# Redesigning an antibody Fv against ribosomal protein bL28

The target is large ribosomal subunit protein bL28.

Target sequence (residues named without a prefix): MARRCELTGKGTQTGHLVSHSNHKTKTVFRPNLVNVTLQSDALGRSIRLRVSANALRTVDHRGGLDAFLVKAPAGELSPGALILKRDIEKKLAAN

Starting Fv (H: for heavy, L: for light, each chain numbered sequentially): VH: QVQLQESGAEVMKPGASVKISCKATGYTFTSFFIEWMKQRPGGGLEYIGEIFPKNGLTYYNEKFKGKATFTADTSSNTAYMQLSSLTSEDSAVYYCARLISATGYWGQGTTLTVSS VL: DIELTQSPATLSVTPGDSVSLSCRASQSDGDDLHWYQQKSHEPPRLLIKYVKELESGIPSRFSGSGSGTDFTLSINSVETEDFGMYFCGQYGTWQYTFGGGTKLEIK

Predicted complex (target, then binder):
């Protein structure tokens, strides 16, 4: 739960590997979470987010954080990202 | 303010192609998607797809793949939709829009009539 | 994809009546449901976003309610300028989807 992508809310995968030496090592397969700073032109600031590599690629493919959040379905966003989405929408609608 | 101005009404014959334009003013054209919608007489709206002018990224509703092609000219701040192989089913009003989720700006609509 | 089913297709009313328009989604989309009004030869106009948030400049006689898959647009005391088409719309699958509409017409 605490290891979730801050854009999509998708959690980490946890797994175990058993070595040939029969050591029981608890290896947590951390998702490809990266800490990134993404620019929001609508909010006029940079936002530090911990996101999956897949989510980051989607943000880039969609044309940046603002465009991604505006277009992302609400049901595919974490609660925190949904707040960002709503804030960005409000800024873009207000001239 | 933000304005989307579409090209004028078109009357076309079956089998032809048409290109509808959507000129944007009052905002940074390259920073927002342009959506395209179809509305048949007496019917609801259908989403055709969208283009992101900054990089030409396009998305099409599967129903309209092969029918519609989007382009954008960043030097003239104009988006285009080309409809190919026209049939009577393509007779409709076509809107361009700049939507920020539910909120946004719409063109005035372009009426296309396809008749034999 | 999410399908939106509106009912009734037509409502015939006298100014001053209160009415409710229904929109049903084929599946829940996180209440990403919006209401639009469309007059003849005009593009759609947003009335209500996210089920119940009244858009700026829209009269308070319009209100929205519902959750999950069932949503309602209510007009308290219909005025003559309210006649026209009403659509629900959503953006729950990276595409816009609209209902077939309800025509509000004078009785």
């Amino acid at each position: 739960m605490a290891r979730r992508c801050e854009l999509t809310g998708k959690g980490t995968q946890t797994g175990h590997l058993v070595s040939h030496s029969n050591h029981k090592t608890k290896t947590v397969f951390r998702p490809n979470l990266v800490n990134v700073t993404l620019q929001s032109d609508a909010l006029g600031r940079s936002i530090r987010l911990r996101v999956s590599a897949n989510a980051l690629r989607t943000v880039d493919h969609r044309g940046g954080l603002d465009a991604f959040l505006v277009k992302a379905p609400a049901g595919e966003l974490s609660p925190g990202a949904l707040i960002l989405k709503r804030d960005i929408e409000k800024k873009l609608a207000a001239n | 303010q933000v304005q989307l101005q579409e090209s004028g009404a078109e009357v076309m014959k079956p089998g032809a192609s048409v290109k509808i334009s959507c000129k944007a003013t009052g905002y940074t054209f390259t920073s927002f998607f342009i959506e395209w919608m179809k509305q048949r007489p007496g019917g609801g709206l259908e989403y055709i797809g969208e283009i992101f002018p900054k990089n030409g990224l396009t998305y099409y509703n599967e129903k309209f793949k092969g029918k519609a092609t989007f382009t954008a000219d960043t030097s003239s701040n104009t988006a285009y939709m080309q409809l190919s192989s026209l049939t009577s089913e393509d007779s409709a009003v076509y809107y361009c829009a700049r939507l920020i989720s539910a909120t946004g700006y719409w063109g005035q609509g372009t009426t296309l009539t396809v008749s034999s | 994809d999410i399908e939106l089913t509106q009912s009734p297709a037509t409502l015939s009313v006298t100014p001053g009546d209160s009415v409710s328009l229904s929109c049903r989604a084929s599946q829940s989309d996180g209440d990403d449901l919006h209401w639009y009004q469309q007059k003849s030869h005009e593009p759609p106009r947003l009335l209500i976003k996210y089920v119940k948030e009244l858009e700026s400049g829209i009269p308070s006689r319009f209100s929205g309610s519902g959750s999950g898959t069932d949503f309602t647009l209510s007009i308290n005391s219909v005025e003559t300028e309210d006649f026209g088409m009403y659509f629900c719309g959503q953006y729950g699958t990276w595409q816009y989807t609209f209902g077939g509409g309800t025509k509000l017409e004078i009785k």

Every structure and binding outcome here comes from computation, and none has been measured.

## Trial 1: H:F33E and H:Y59Q

With H:F33E and H:Y59Q, predicted binding suffers. In the starting design, H:F33 rests against target K71 and H:Y59 against R62. The variant has no reliable bound model, so we can only infer that smaller polar groups may replace these ring contacts poorly. The starting design stays.

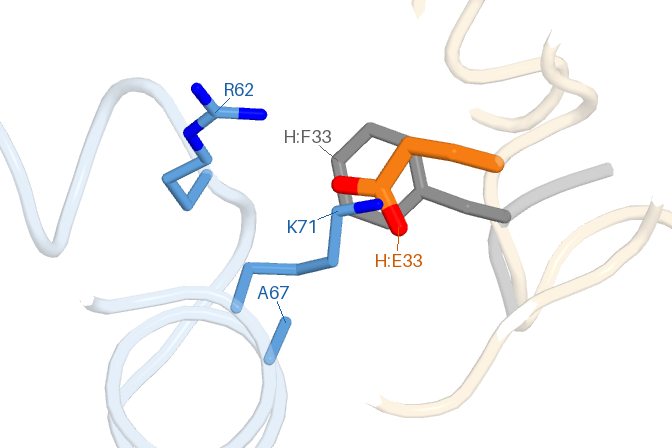
H:F33E near R62, A67 and K71, with the old side chain gray, the new one orange and target residues blue. These views use one predicted model apiece and draw its polar contacts as dashes; a bond that most other predictions lack is treated as absent in the text.

## Trial 2: H:S31L, H:F32L and L:T93S

The H:S31L, H:F32L and L:T93S mutant shows enhanced predicted binding. H:L31 grazes D41, where serine had no stable contact. H:L32 meets L92 more lightly than phenylalanine did, and L:S93 skims P73 as threonine did. These faint contacts do not explain the gain. All three changes carry forward.

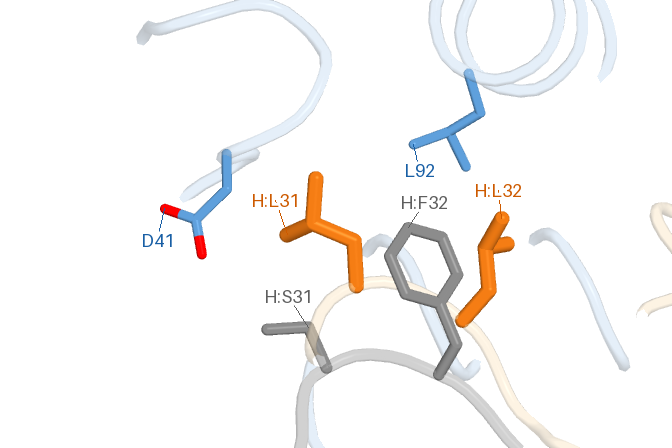
H:S31L and H:F32L with target D41 and L92.

## Trial 3: H:F33A and L:V51I

Carrying H:F33A and L:V51I, the binder is predicted to bind far less well than the best design so far. H:F33 lay against A67 and K71, while L:V51 had no lasting contact. Lost ring packing or a disturbed light-chain loop could be responsible, but the complex is too uncertain to tell. Neither change is kept.

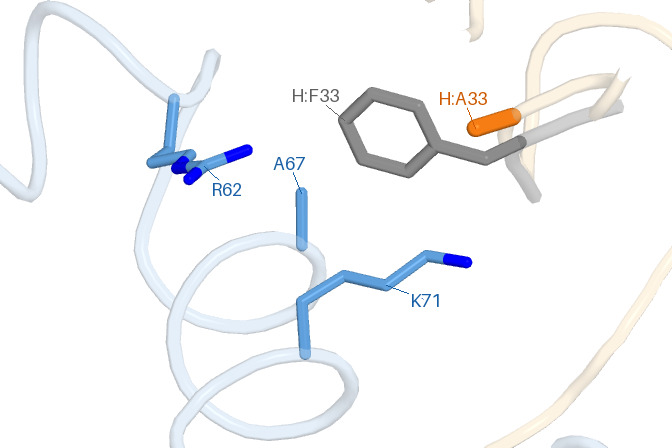
H:F33A with target R62, A67 and K71.

## Trial 4: H:F33Q and H:I100D

With H:F33Q and H:I100D, modelled binding drops sharply, and no dependable placement emerges. Besides removing the ring beside A67 and K71, the pair replaces an isoleucine nestled among V70, E89, L92 and A93. Aspartate plausibly suits that patch badly, since it is mostly nonpolar and its one charge is negative. The pair is dropped.

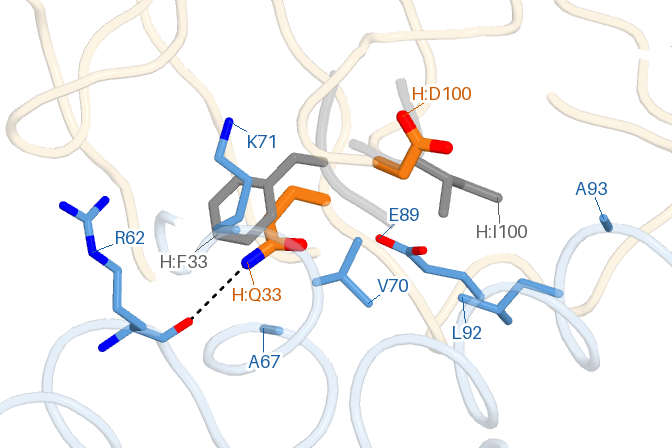
H:F33Q and H:I100D with target A67, V70, K71, E89, L92 and A93.

## Trial 5: H:F33I and H:S101F

The H:F33I and H:S101F mutant has greatly diminished predicted binding. Isoleucine keeps the position facing A67 and K71 hydrophobic but alters its shape. H:S101 only brushed V70 and E89, and a phenyl ring might crowd them. Without a trustworthy bound structure, that remains a guess. Both changes are discarded.

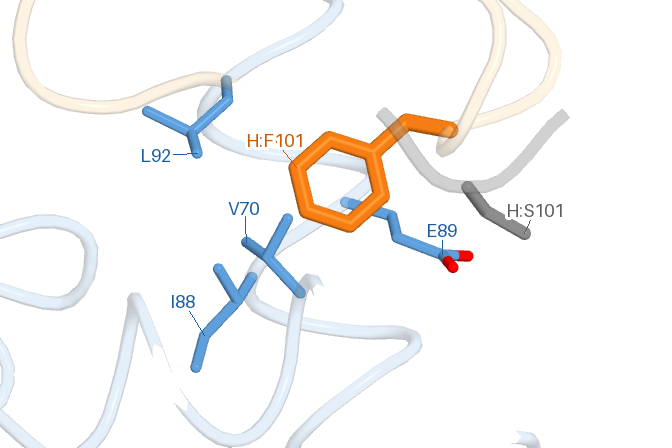
H:S101F with target V70, I88, E89 and L92.

## Trial 6: H:F33D and L:W94G

Carrying H:F33D and L:W94G, the binder falls far behind the best design so far in computed binding. L:W94 touched R62, F68, K71, A72 and P73 and hydrogen-bonded to E76. Glycine has no side chain to cover that surface, a likely cost. However, the ring at H:33 goes too, and the variant cannot be placed reliably. Neither change survives.

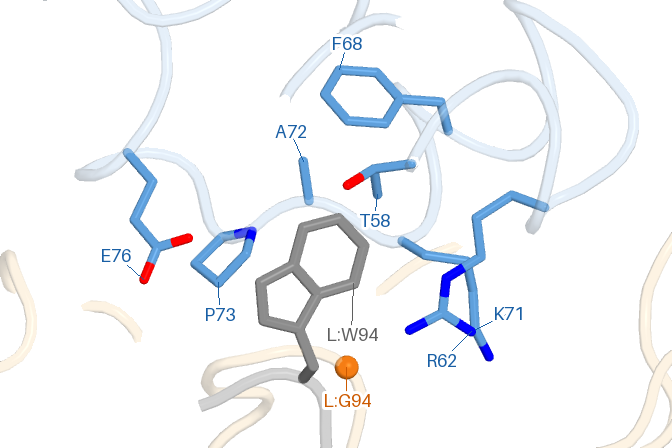
L:W94G with target R62, F68, K71, A72, P73 and E76.

## Trial 7: H:F52Y and H:L57N

With H:F52Y and H:L57N, predicted binding improves. H:Y52 preserves the ring's fit against G63 and A67, while H:N57 trades leucine's contact with R62 for a hydrogen bond to the H61 backbone. Elsewhere, H:L32 settles onto L92. A short amide is a natural partner for exposed backbone and may contribute, though the changes are not tested separately. Both carry forward.

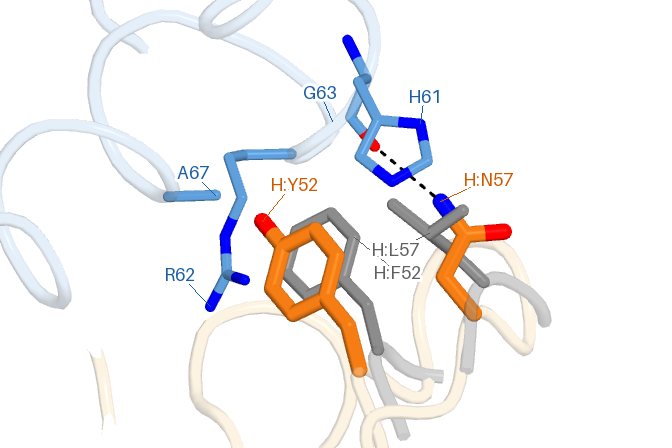
H:F52Y and H:L57N with target H61, R62, G63 and A67.

## Trial 8: L:Y91D, L:S93F and L:W94M

In the L:Y91D, L:S93F and L:W94M mutant, expected binding is much diminished. L:Y91 lay against K71 and P73 and bonded to the K71 backbone, while L:S93 just reached P73. L:W94 covered a broad patch and donated a hydrogen bond to E76, which methionine cannot do. Those losses probably matter, although no credible complex shows what replaces them. All three changes are rejected.

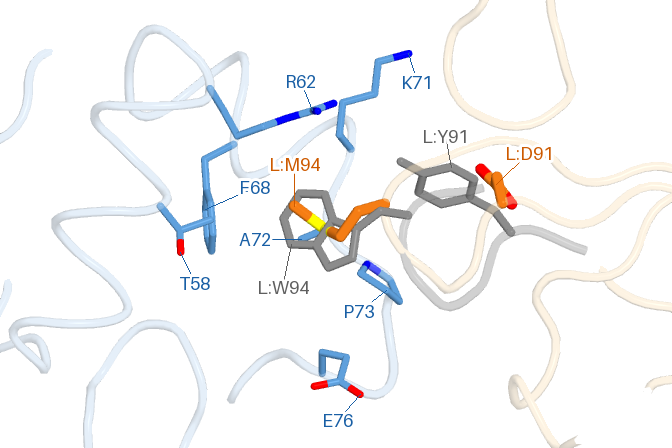
L:Y91D and L:W94M with target R62, F68, K71, P73 and E76.

## Trial 9: H:F33Q and H:E50Q

Carrying H:F33Q and H:E50Q, the binder is severely impaired in predicted binding. H:E50 formed salt bridges with both R62 and K71, and H:F33 also leaned on K71. Glutamine has roughly glutamate's shape without its charge, so lost charge pairing is a reasonable suspect, though the new contacts are unresolved. The best design so far stands.

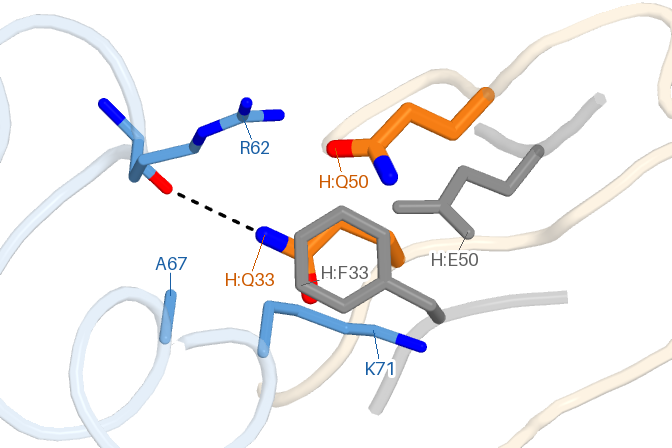
H:F33Q and H:E50Q with target R62, A67 and K71.

## Trial 10: H:L31S

With H:L31S, a return to the starting residue, computed binding improves. Leucine had come to rest against L92, whereas serine only grazes L92 and N95. This lone change earns the credit and is kept. Lighter contact does not itself explain the gain, but a small polar residue may sit more comfortably at this edge.

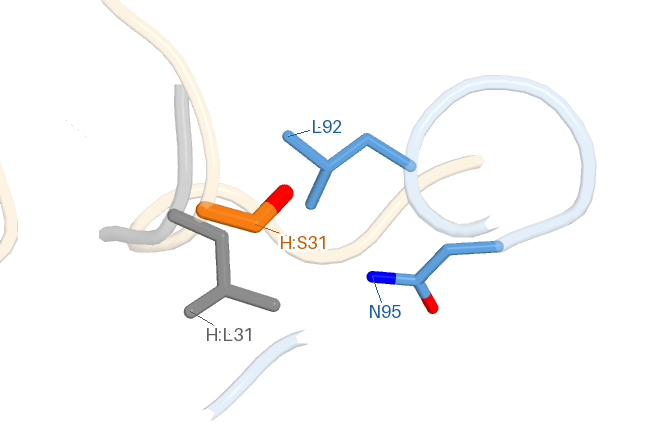
H:L31S with target L92 and N95.

## Trial 11: H:L32F, H:Y59R and L:G92I

The H:L32F, H:Y59R and L:G92I mutant shows diminished predicted binding. H:Y59 lay along H61 and R62 and bonded to the H61 backbone. Arginine instead brings a positive charge close to R62, suggesting repulsion. H:F32 keeps the contact with L92, while L:I92 loses glycine's light touch on P73. The bond from H:T28 to N95 and the L:W94 contact with T58 also disappear. None of the changes is retained.

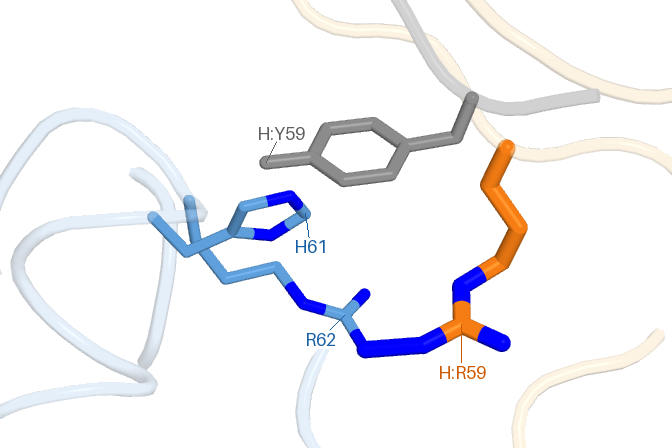
H:Y59R with target H61 and R62.

## Trial 12: H:Y27R, H:T28V and H:Y52W

Carrying H:Y27R, H:T28V and H:Y52W, the binder is expected to bind far worse than the best design so far. H:R27 loses a faint contact with N95, and H:V28 lacks the hydroxyl that could bond to it. H:W52 sits on R62 and G63, where tyrosine covered G63 and A67.

Meanwhile, H:Y59 lets go of H61, and H:I100 of A93. New contacts with E89 from H:S101 and L:Y50 apparently fail to compensate, and the changes are dropped.

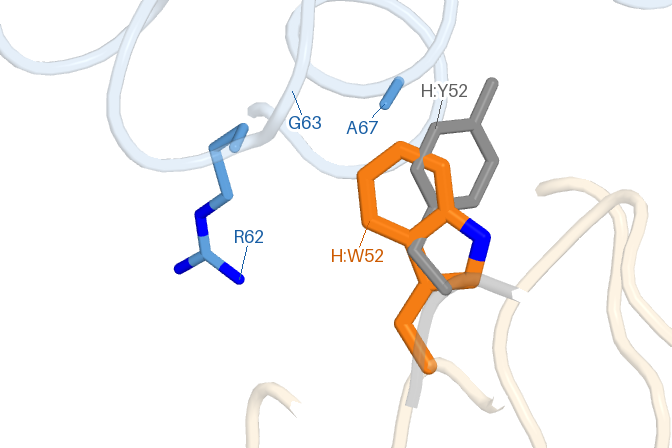
H:Y52W with target R62, G63 and A67.

## Trial 13: H:I100V and H:S101R

With H:I100V and H:S101R, modelled binding suffers badly. The shorter valine keeps its contact with E89 but loses A93. Arginine forms a salt bridge with E89, which serine hardly reached. Elsewhere, H:E50 gains packing against K71 and H:T28 loses its bond to N95. The contacts do not explain so large a fall, but they show that an added salt bridge guarantees nothing. Neither change is kept.

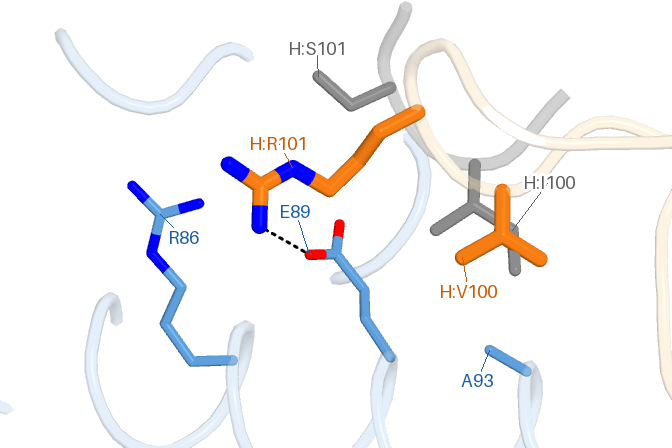
H:I100V and H:S101R with target R86, E89 and A93.

## Trial 14: H:F33A and L:Y91S

In the H:F33A and L:Y91S mutant, predicted binding is enhanced. Both rings pressed on K71, and L:Y91 also bonded to its backbone. Now H:A33 merely brushes A67, and L:S91 brushes P73. The binder shifts: H:Y52 gains packing and a hydrogen bond with R62, and H:K54 swaps its D41 salt bridge for contact with G63. The bonds from H:T28 to N95 and H:Y59 to H61 are lost.

H:F33A fared very poorly in trial 3, with another partner change and an earlier background. Perhaps shrinking both neighbors of K71 allows a new fit that shrinking one does not. Both changes carry forward.

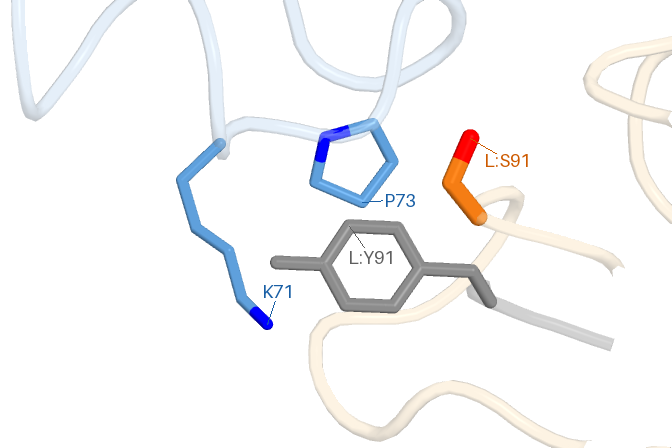
L:Y91S with target K71 and P73.

## Trial 15: H:T103M, L:D32M and L:W94D

Carrying H:T103M, L:D32M and L:W94D, the binder has far weaker predicted binding than the best design so far. H:M103 loses threonine's contact with L92, and L:M32 exchanges a bond to the A74 backbone for packing against P73 and A74. L:D94 touches K71 and forms a salt bridge with R62, but gives up tryptophan's hydrogen bonds and most of its coverage.

The salt bridges from H:E35 to K71 and H:E50 to R62 vanish, as does the bond from H:Y52 to R62, so the new acid may compete with existing partners. Added contacts from H:N57 to H61 and H:I100 to L92 seem insufficient. The changes are discarded.

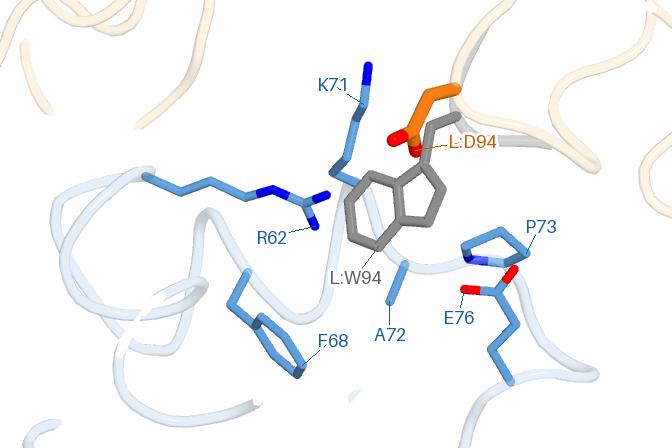
L:W94D with target R62, F68, K71, A72, P73 and E76.

## The final design

The best design overall comes from trial 14: VH: QVQLQESGAEVMKPGASVKISCKATGYTFTSLAIEWMKQRPGGGLEYIGEIYPKNGNTYYNEKFKGKATFTADTSSNTAYMQLSSLTSEDSAVYYCARLISATGYWGQGTTLTVSS VL: DIELTQSPATLSVTPGDSVSLSCRASQSDGDDLHWYQQKSHEPPRLLIKYVKELESGIPSRFSGSGSGTDFTLSINSVETEDFGMYFCGQSGSWQYTFGGGTKLEIK

It carries H:F32L, H:F33A, H:F52Y, H:L57N, L:Y91S and L:T93S. Its interface is modelled with confidence, and its predicted binding is far better than the starting design's.

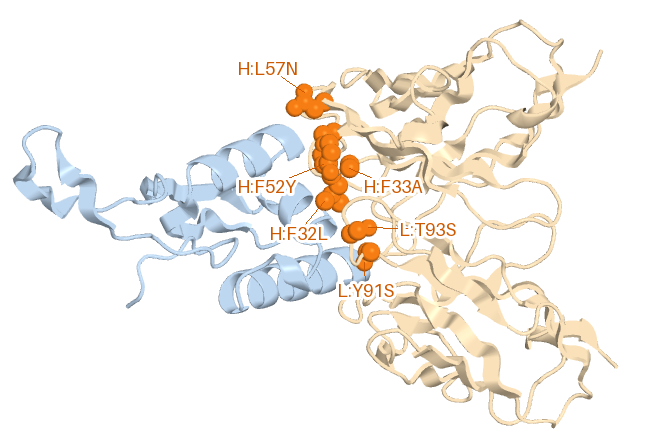
The final complex, with the target pale blue, the binder pale orange and side chains that differ from the start as orange spheres.

## What this target wants

The predictions favor acids and aromatic rings around target R62 and K71. H:E50 pairs with both charges and H:E35 with K71, while H:Y52 and H:Y59 lie against R62. Tryptophan at L:94 spans both residues plus F68, A72 and P73, and bonds to E76. Every trial replacing it fares far worse, though always alongside other changes.

Around this center, the models favor asparagine at H:57 for the H61 backbone, leucine at H:32 against L92, and serine over leucine at H:31. L:E53 supplies an acid for R86, and L:Y50 a hydrogen bond for E89. Small residues at H:33 and L:91 are favored as a pair, with no evidence that either helps alone.

The predictions argue against a positive charge at H:59, neutralizing H:E50, an acid at H:100 and bulky residues at H:101, although each warning comes from combined changes. They also discourage giving up broad packing for a single new salt bridge.